# Two Helices Against a Nudix Domain: A Modelled Interface, Edit by Edit

The target is a NUDIX domain-containing protein from the Rhizobium/Agrobacterium group. Nudix enzymes typically hydrolyze nucleoside diphosphates linked to another chemical group.

Target sequence: MLSAGLRSDTHLTHKDGPMNDELKPWSVTASRITYEDRWIRVRSDDCITADGIVVAPFHVLDYPDWINVIPVMPDGRVLLTREYRHGRGEIVLGLVAGSLEPGDSKTGDAAMAAAERELREETGYQASTFVKLLTSYPNAASHSNMVTSWLALGLSRAGEPSFDPGEKVELLFADLAAILGELQSGAVIMQSMHVAALYAAESWLRRQASESLK

The binder is a 63-residue minibinder.

Starting design: MRSAELDRYIKELQRKERQLREAIKEREESGGDNAALDERIENIEIQITFITYMIRRLEAEEQ

Predicted complex (target, then binder):
């Protein structure tokens, strides 16, 4: 099998030698929802690998797509959140984040619409510009969803935060370089999707600042 | 003891701040809607954000 989907000038290179057992997706022979409430949806698939190995059941956590947002304030600091996360049982540092909702798909980019909505709801800010930083998988092994990470620029206050019942989010301003240093030293721990977004934001901001000197 | 790189960003910030003041004055002197001037002002403000981020980063490195 030729690697027709890979360009010869890509930085990704296959190992030398024959590709006798080409990597292929599994076949799904049955699929069902084995658990569902308002919080969790488990899809259980019966699968067969390309080599005929039965993998059944394989459980998938079926989530909507997510976003997170890094608002950059006019003074160059970023806006972070503190929020209780029951999976850890801790108050943790994080970013504006949330799930896509059905209403977000009514116009162009649903992930961008979700980013605008969550920023407004959690912080009271709006932004003139959203930059897509990256898209990632929270956990491709067992989660069905993606995360799109956004940089928000041109911030202005649009009103007061609007929290759901039981939701409480504290807002903090941070120097991006300092937070990245604390992540690297282990002094701060954040969800991996937030860590990835912060590094992507730093890289993007450095490039734009450098371009402005030209 | 500021580096030459930090000095370049500080000078660029000053230049962009002057550009912003001039654009705001022009906007205040114009009447009604002026989407082109509003966009220019917003673009300058965003550029100031990038430069300010870099200044903060470079200042932190020198400490």
């Amino acid at each position: 099998m030729l690697s027709a989907g890979l360009r010869s000038d890509t930085h990704l290179t296959h190992k030398d030698g024959p590709m006798n057992d080409e990597l292929k997706p599994w076949s799904v022979t049955a699929s069902r929802i084995t658990y569902e409430d308002r919080w969790i949806r488990v899809r259980s698939d019966d699968c067969i690998t390309a080599d005929g190995i039965v993998v059944a059941p394989f459980h998938v956590l079926d989530y909507p797509d997510w976003i997170n947002v890094i608002p950059v304030m006019p003074d160059g600091r970023v806006l972070l959140t503190r929020e209780y996360r029951h999976g850890r049982g801790e108050i943790v540092l994080g970013l504006v984040a949330g799930s896509l909702e059905p209403g977000d798909s009514k116009t162009g980019d649903a992930a961008m619409a979700a980013a605008e909505r969550e920023l407004r709801e959690e912080t009271g800010y709006q932004a003139s510009t959203f930059v897509k930083l990256l898209t990632s998988y929270p956990n491709a092994a067992s989660h069905s969803n993606m995360v799109t990470s956004w940089l928000a620029l041109g911030l202005s206050r649009a009103g007061e935060p609007s929290f759901d019942p039981g939701e409480k989010v504290e807002l903090l301003f941070a120097d991006l370089a300092a937070i990245l240093g604390e992540l690297q030293s282990g002094a701060v721990i954040m969800q991996s999707m937030h860590v990835a977004a912060l590094y992507a934001a730093e890289s993007w901001l450095r490039r734009q600042a450098s371009e402005s000197l030209k | 003891m500021r580096s030459a790189e930090l000095d370049r960003y500080i000078k660029e910030l000053q230049r962009k701040e002057r550009q912003l003041r001039e654009a705001i004055k022009e906007r205040e002197e114009s009447g009604g809607d002026n989407a082109a001037l509003d966009e220019r002002i917003e673009n300058i403000e965003i550029q100031i954000t990038f430069i300010t981020y870099m200044i903060r980063r470079l200042e932190a490195e020198e400490q």

Every structure and every change in binding described here is a model's prediction; none was measured.

## How the starting design sits

The starting binder used two helices. Helix 2 did most of the touching. Its Phe50 lay against the target's Leu153, Trp204, Leu205, Gln208 and Ala209, while Tyr53 packed on Leu176 and Leu205 and hydrogen-bonded to Glu202. Near its end, Arg56 formed a salt bridge with the target's Asp175, and Arg57 formed one with Glu202. Helix 1 contributed less: Tyr9 packed on Ala209 and Leu213 and hydrogen-bonded to the backbone of Ser210, and Glu12 rested on Leu213.

Each variant below was built on the running best, which at first was this design.

## The middle of helix 2

The first variant carried one edit, Ile51→Tyr. Ile51 packed on the target's Ser212. The predicted outcome of Ile51→Tyr for engagement of the target was a large loss. The model found no dependable placement for the new complex, so there are no new contacts to read. Tyrosine's greater bulk may be hard to fit here. The starting design remained the running best.

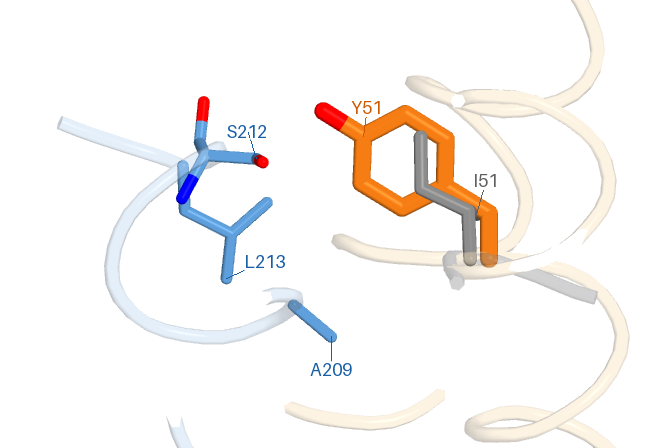
Close-up of Ile51→Tyr with target residues Ala209, Ser212 and Leu213; the old side chain is gray, the new one orange and the target's residues blue. In every panel, a dashed line is a polar contact in that particular model; only those that persist from model to model count as bonds in the text.

The next variant combined Ile46→Val, Ile51→Val and Tyr53→Leu. Ile46 packed on the target's Leu153, Ile51 on Ser212, and Tyr53 on Leu176 and Leu205, with its hydrogen bond to Glu202. What was modelled here was a trio of trims, and together they appeared to impair binding severely. Again no trustworthy pose emerged. Leucine cannot make tyrosine's hydrogen bond, which may have contributed, but the three edits cannot be separated. The running best stood.

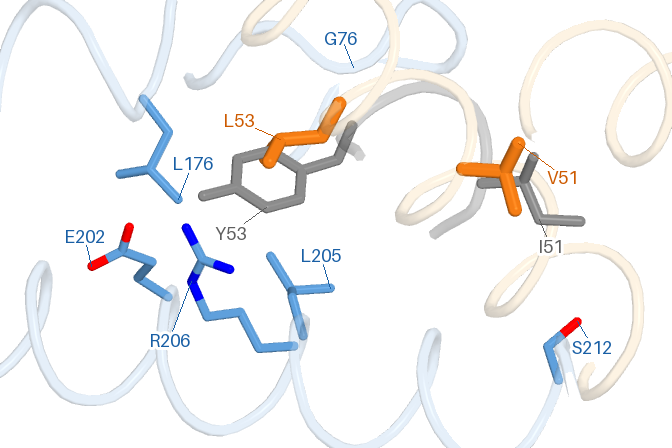
Close-up of Tyr53→Leu and Ile51→Val with target residues Gly76, Leu176, Glu202, Leu205, Arg206 and Ser212.

Another trio followed: Ile46→Leu, Phe50→Leu and Tyr53→His. The old residues were the Leu153 contact, the broad Phe50 patch and the Tyr53 cluster already described. In this model, the trio appeared to leave the binder far worse at binding the target. Leu46 kept Leu153, and His53 kept its old contacts while adding packing on Gly76 and a hydrogen bond to that residue's backbone. Leu50, however, touched only Gln208. That shrunken patch may matter, though the combination leaves the cause open. Nothing was carried forward.

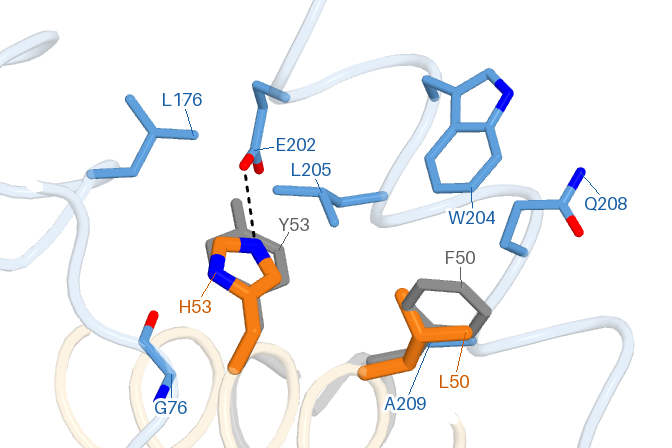
Close-up of Tyr53→His and Phe50→Leu with target residues Gly76, Leu176, Glu202, Trp204, Leu205, Gln208 and Ala209.

## From the Leu213 edge to Glu202 and Arg206

Arg8→Met was tested alone. Arg8, on helix 1, only grazed the target's Leu213. The consequence of Arg8→Met for complex formation with the target was, by prediction, essentially no difference. Met8 grazed Leu213 in the same way. With so little contact before or after, the side chain's charge probably counts for little here. The running best was unchanged.

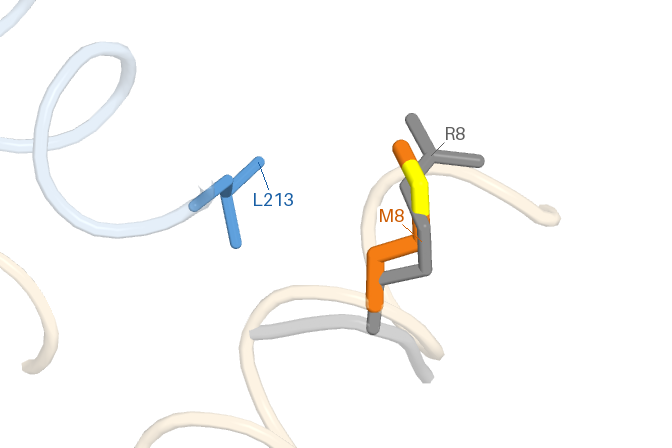
Close-up of Arg8→Met with target residue Leu213.

Tyr53→Glu was also a single edit. Tyr53 packed on Leu176 and Leu205 and hydrogen-bonded to the target's Glu202. The predicted outcome of Tyr53→Glu for engagement of the target was a large loss. No reliable pose came out of the model. A likely reason is charge: the edit sets an acid where the old side chain had met the target's own acid, Glu202. The edit was not kept.

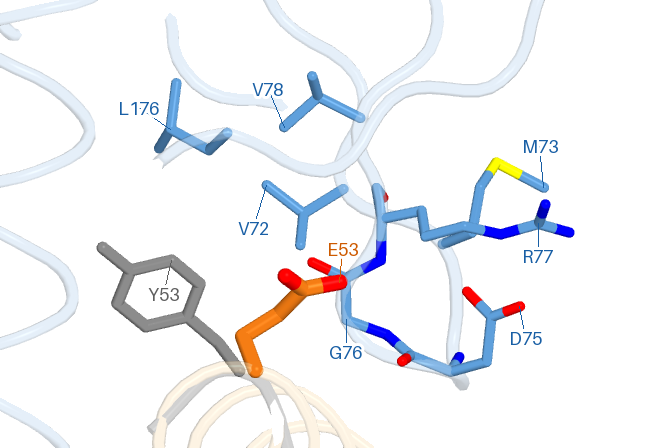
Close-up of Tyr53→Glu, the variant laid onto the earlier design's pose, with target residues Val72, Met73, Asp75, Gly76, Arg77, Val78 and Leu176.

The next variant joined Arg8→Glu, Glu42→Val and Arg57→Ser. Arg8 grazed Leu213; Glu42 packed on the target's Ser128 and hydrogen-bonded to it; Arg57 had its salt bridge to Glu202 and also packed on Arg206, a residue of like charge. What was modelled was this three-way exchange, and it appeared to leave binding about where it was. Glu8 packed on Leu213, Val42 just brushed Ser128, and Ser57 hydrogen-bonded to Arg206. Tyr53 lost its hydrogen bond to Glu202, while the binder's Glu61 gained a salt bridge with Arg206. That new ion pair may have offset some of what was lost. The running best stayed put.

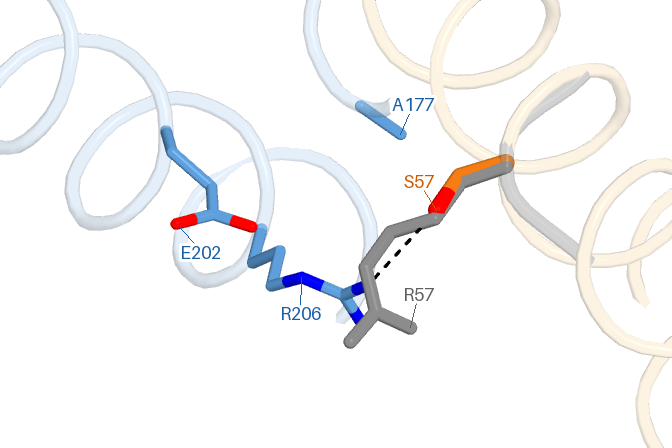
Close-up of Arg57→Ser with target residues Ala177, Glu202 and Arg206.

## The far end of helix 2 and the Asp75 loop

Three edits came next: Lys25→Arg, Glu39→Ala and Ala60→Tyr. None of the old residues had a steady contact with the target. In this model, the set appeared to leave the binder plainly better at binding the target. Arg25 and Ala39 still touched nothing, but Tyr60 packed on the target's Ala177 and Ala178. Arg56 gained a salt bridge with Asp75 and a hydrogen bond to its backbone, while Tyr53 lost its bond to Glu202. The large aromatic ring on small nonpolar residues is a plausible source of the gain, though no variant isolated it. All three edits were carried forward.

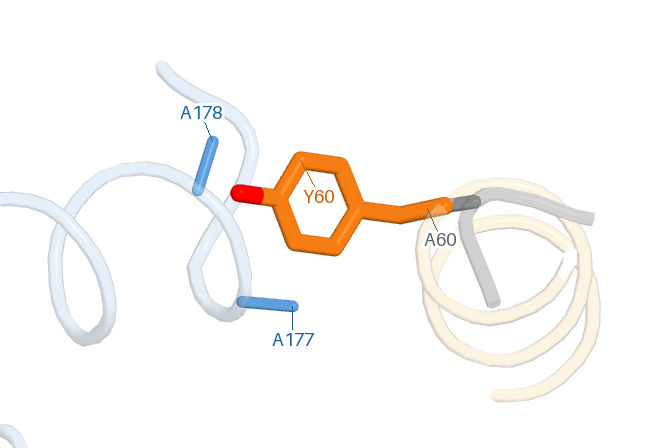
Close-up of Ala60→Tyr with target residues Ala177 and Ala178.

On this new running best, a variant made the edits Glu12→Ile, Glu42→Asn and Thr52→Lys. Glu12 packed on Leu213, Glu42 held Ser128 by packing and a hydrogen bond, and Thr52 packed on Asp75. The consequence for complex formation with the target was a predicted tie. Ile12 still packed on Leu213, Asn42 kept the hydrogen bond to Ser128, and Lys52 still packed on Asp75. The largely preserved contacts fit that result. The running best was retained.

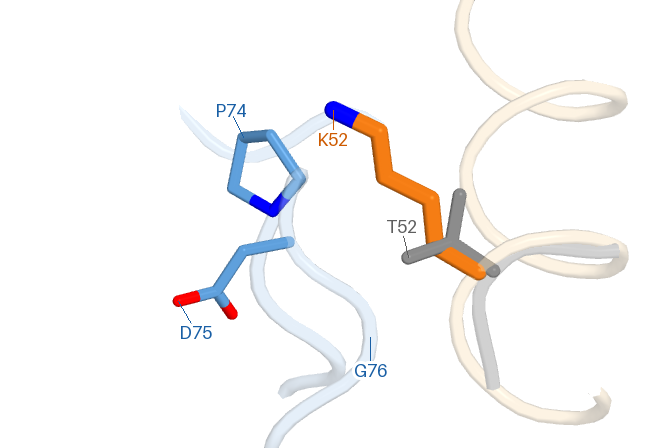
Close-up of Thr52→Lys with target residues Pro74, Asp75 and Gly76.

Tyr9→Asn, Arg57→Met and Tyr60→Lys were then combined. Tyr9 packed on Ala209 and Leu213 and bonded to the backbone of Ser210; Arg57 paired with Glu202; Tyr60 covered Ala177 and Ala178. The predicted outcome of the three edits for engagement of the target was a large loss. The model could not place the complex with confidence. Methionine has no charge with which to pair with Glu202, one possible factor among three. None of the edits was adopted.

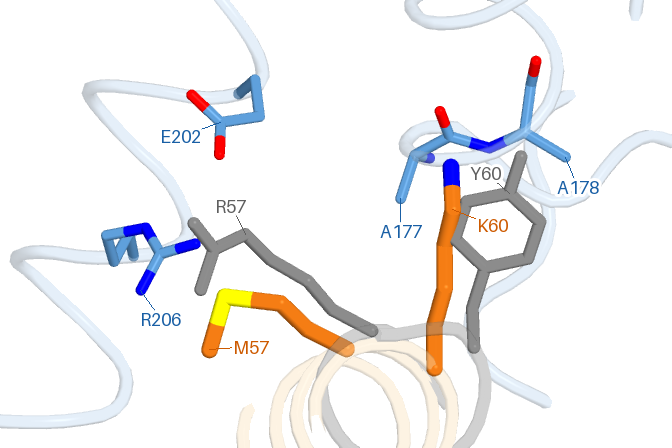
Close-up of Arg57→Met and Tyr60→Lys with target residues Ala177, Ala178, Glu202 and Arg206.

## The tyrosines and their neighbors

The next variant held Arg8→His, Tyr9→Leu and Tyr53→Val. Arg8 grazed Leu213, Tyr9 had its packing and backbone hydrogen bond, and Tyr53 now packed on Leu176 and Leu205. What was modelled was the loss of both tyrosines alongside a change at the edge, and it appeared to impair binding severely. His8 still grazed Leu213. Leu9 kept only Leu213, and Val53 touched Gly76 and Leu205. Arg56 gained packing on Asp75, but Ile51 lost Ser212. Leucine's lack of a hydroxyl explains the missing bond at position 9, but not how the damage divides among the edits. The running best held.

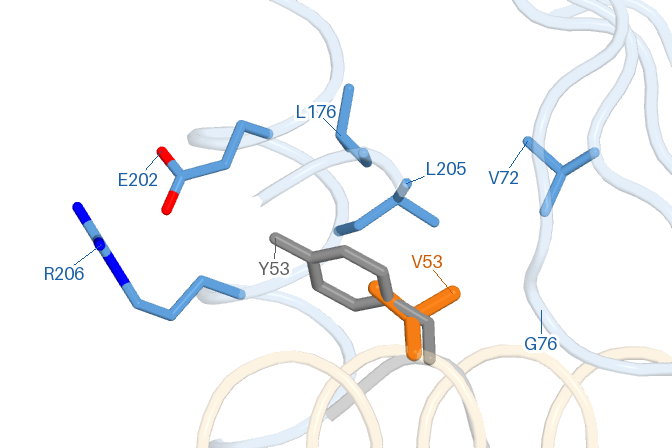
Close-up of Tyr53→Val with target residues Val72, Gly76, Leu176, Glu202, Leu205 and Arg206.

Glu12→Tyr, Arg15→Leu and Tyr60→Leu came together next. Glu12 packed on Leu213, Arg15 had no steady contact, and Tyr60 packed on Ala177 and Ala178. In this model, the three edits appeared to leave the binder far worse at binding the target. Tyr12 packed on Ser212 and Leu213 and hydrogen-bonded to the backbone of Ser212, and Tyr53 regained its bond to Glu202. Leu15 touched nothing, Leu60 reached only Ala177, and Ile51 lost Ser212. These mixed contacts do not explain so large a drop. The running best was kept.

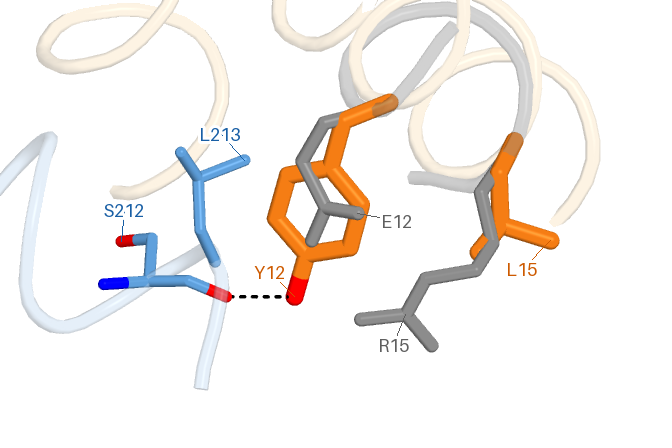
Close-up of Glu12→Tyr and Arg15→Leu with target residues Ser212 and Leu213.

The following variant made the edits Tyr9→Leu, Glu42→His and Tyr53→Leu. The old residues were the Tyr9 contacts with Ala209, Ser210 and Leu213, the Glu42 bond to Ser128, and Tyr53's packing on Leu176 and Leu205. The consequence for complex formation with the target was a large predicted loss. No dependable pose was available. Both tyrosines gave up their aromatic rings and hydroxyls, which may have hurt, but the edits were not tested separately. None was carried forward.

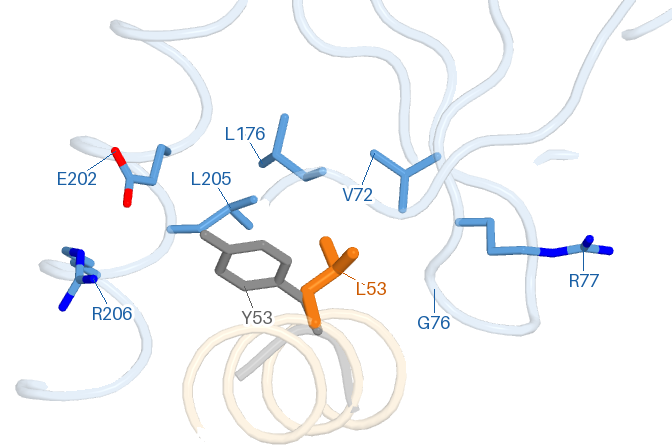
Close-up of Tyr53→Leu with target residues Val72, Gly76, Arg77, Leu176, Glu202, Leu205 and Arg206.

Tyr9→Ala, Phe50→His and Arg57→Glu made up the next set. Tyr9 and Arg57 had the contacts already described, and Phe50 covered Leu153, Trp204, Leu205, Gln208 and Ala209. The predicted outcome of this set for engagement of the target was a large loss. Ala9 scarcely reached Leu213, and His50 kept just Trp204 and Gln208. Glu57 and Glu61 both formed salt bridges with Arg206, but Glu57 also sat near Glu202, where like charges should repel. The running best did not change.

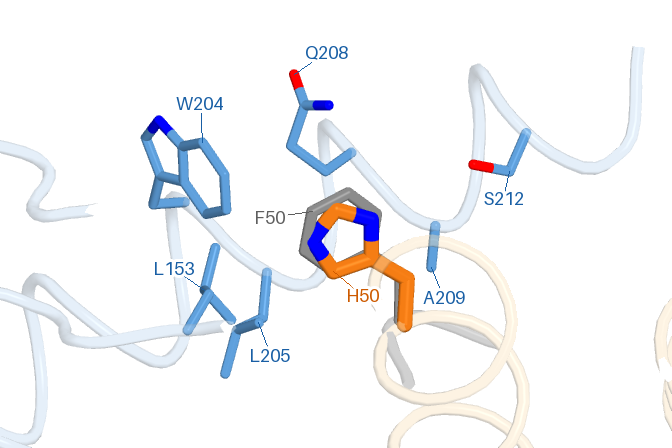
Close-up of Phe50→His with target residues Leu153, Trp204, Leu205, Gln208, Ala209 and Ser212.

## Around Trp204 and Ala209

Phe50→Ile was a single edit at the same broad patch. What was modelled was an aromatic ring exchanged for a smaller aliphatic side chain, and it appeared to enhance binding plainly. Ile50 kept Trp204, Gln208 and Ala209 but gave up Leu153 and Leu205, while Thr49 gained packing on Pro74. The contact changes alone do not account for the gain. Phe50→Ile joined the running best.

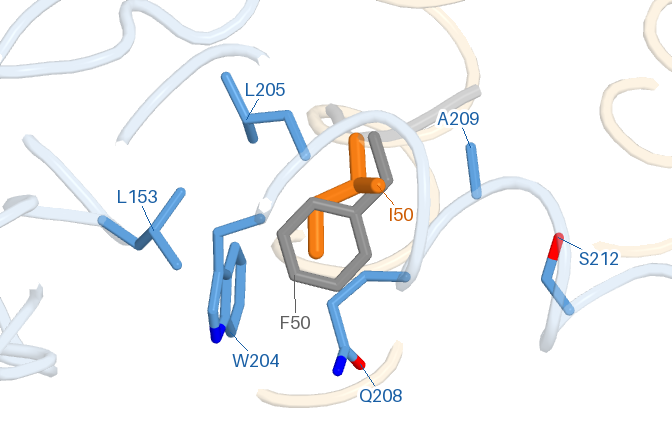
Close-up of Phe50→Ile with target residues Leu153, Trp204, Leu205, Gln208, Ala209 and Ser212.

Helix 1 was edited next, with Arg8→Ala, Glu12→Leu and Arg15→Lys. Arg8 grazed Leu213, Glu12 packed on it, and Arg15 brushed Ser212. In this model, the three edits appeared to leave the binder no better or worse at binding the target. Ala8 still grazed Leu213, Leu12 packed on both Ser212 and Leu213, and Lys15 had no steady contact. Tyr9 gained a hydrogen bond to the backbone of Ala209, while Ile51 lost Ser212. Small gains and losses may have balanced. The running best remained.

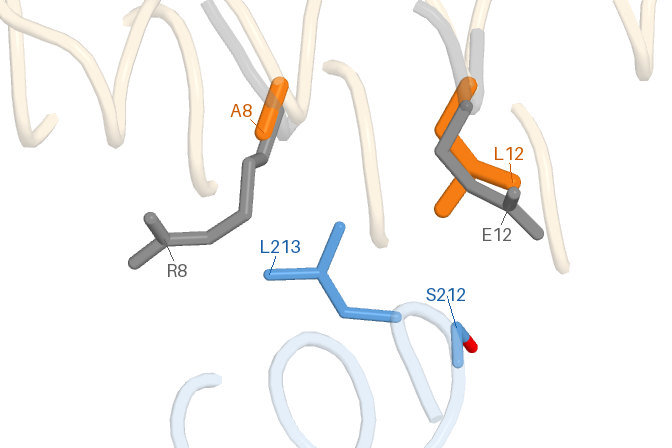
Close-up of Glu12→Leu and Arg8→Ala with target residues Ser212 and Leu213.

The last variant combined Arg8→Asn, Glu42→Lys and Met54→Leu. Arg8 grazed Leu213, Glu42 packed on and hydrogen-bonded to Ser128, and Met54 packed on Arg206 and Ala209. The consequence for complex formation with the target was a plain predicted loss. Asn8 lost its touch, Lys42 only brushed Ser128, and Leu54 kept Ala209 alone. Tyr53 gained Gly76, but Tyr9 lost its bond to Ser210, Glu12 lost Leu213 and Ile50 lost Ala209. This broad loosening fits the result without identifying a culprit. The edits were dropped.

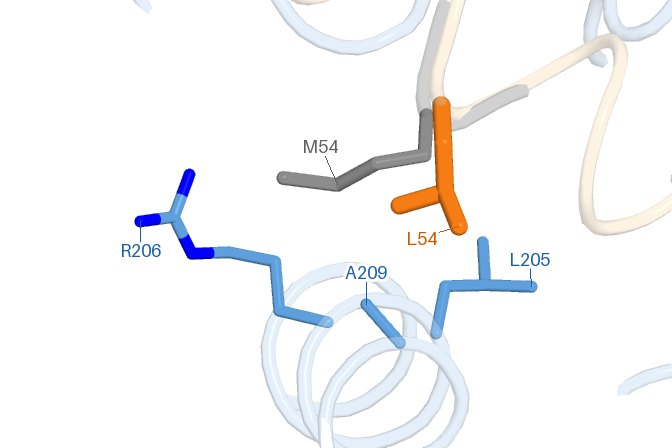
Close-up of Met54→Leu with target residues Leu205, Arg206 and Ala209.

## The final design

The overall best was therefore the starting design plus Lys25→Arg, Glu39→Ala, Phe50→Ile and Ala60→Tyr. It was predicted to bind far better than the start, with a confidently modelled interface.

Final design: MRSAELDRYIKELQRKERQLREAIREREESGGDNAALDARIENIEIQITIITYMIRRLEYEEQ

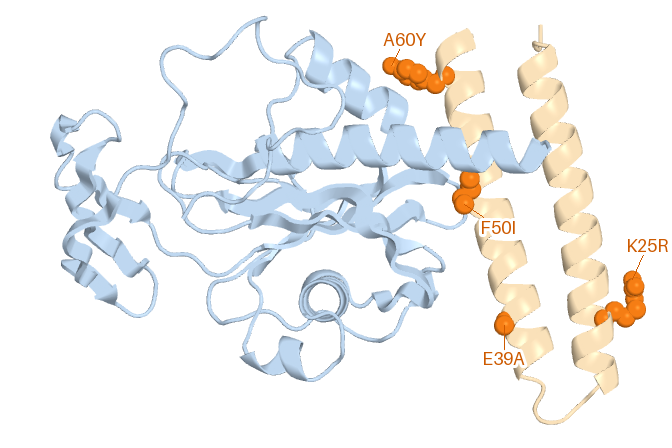
The whole final complex, target pale blue and binder pale orange, with the side chains that differ from the start shown as orange spheres.

## What this target wants from a binder

The predictions favor a helix 2 that places nonpolar and aromatic side chains along the target's Leu153, Leu176, Trp204, Leu205 and Ala209. Tyr53 is the clearest case: glutamate alone was predicted to be very damaging, and every combination that replaced this tyrosine also fell sharply. At position 50, isoleucine is favored over phenylalanine. Leucine and histidine appeared there only in poor combinations, so their own effects are unknown. Isoleucine is also favored at 51, where tyrosine alone was predicted to be a large loss. Keeping Ile46 is the cautious choice, since its replacements were never isolated.

Tyr9 is worth keeping for its packing and its bond to the Ser210 backbone; all variants lacking it did badly, though always with other edits. Tyr60 suits the small Ala177 and Ala178 surface, with the same reservation about combined edits.

Charge needs matching to place. Arg57 can pair with the target's Glu202, and Arg56 with Asp175. Serine at 57 was tolerated in one combination, while methionine and glutamate appeared in failing ones. An acid facing Glu202 is best avoided.

The edges look more forgiving. Arg8→Met alone changed nothing, and Glu12 accepted isoleucine or leucine within neutral combinations. Near Ser128, valine and asparagine at position 42 were likewise tolerated, while histidine and lysine came only with losses. The predictions favor spending design effort on the center of helix 2 and its Tyr60 end before polishing these edges.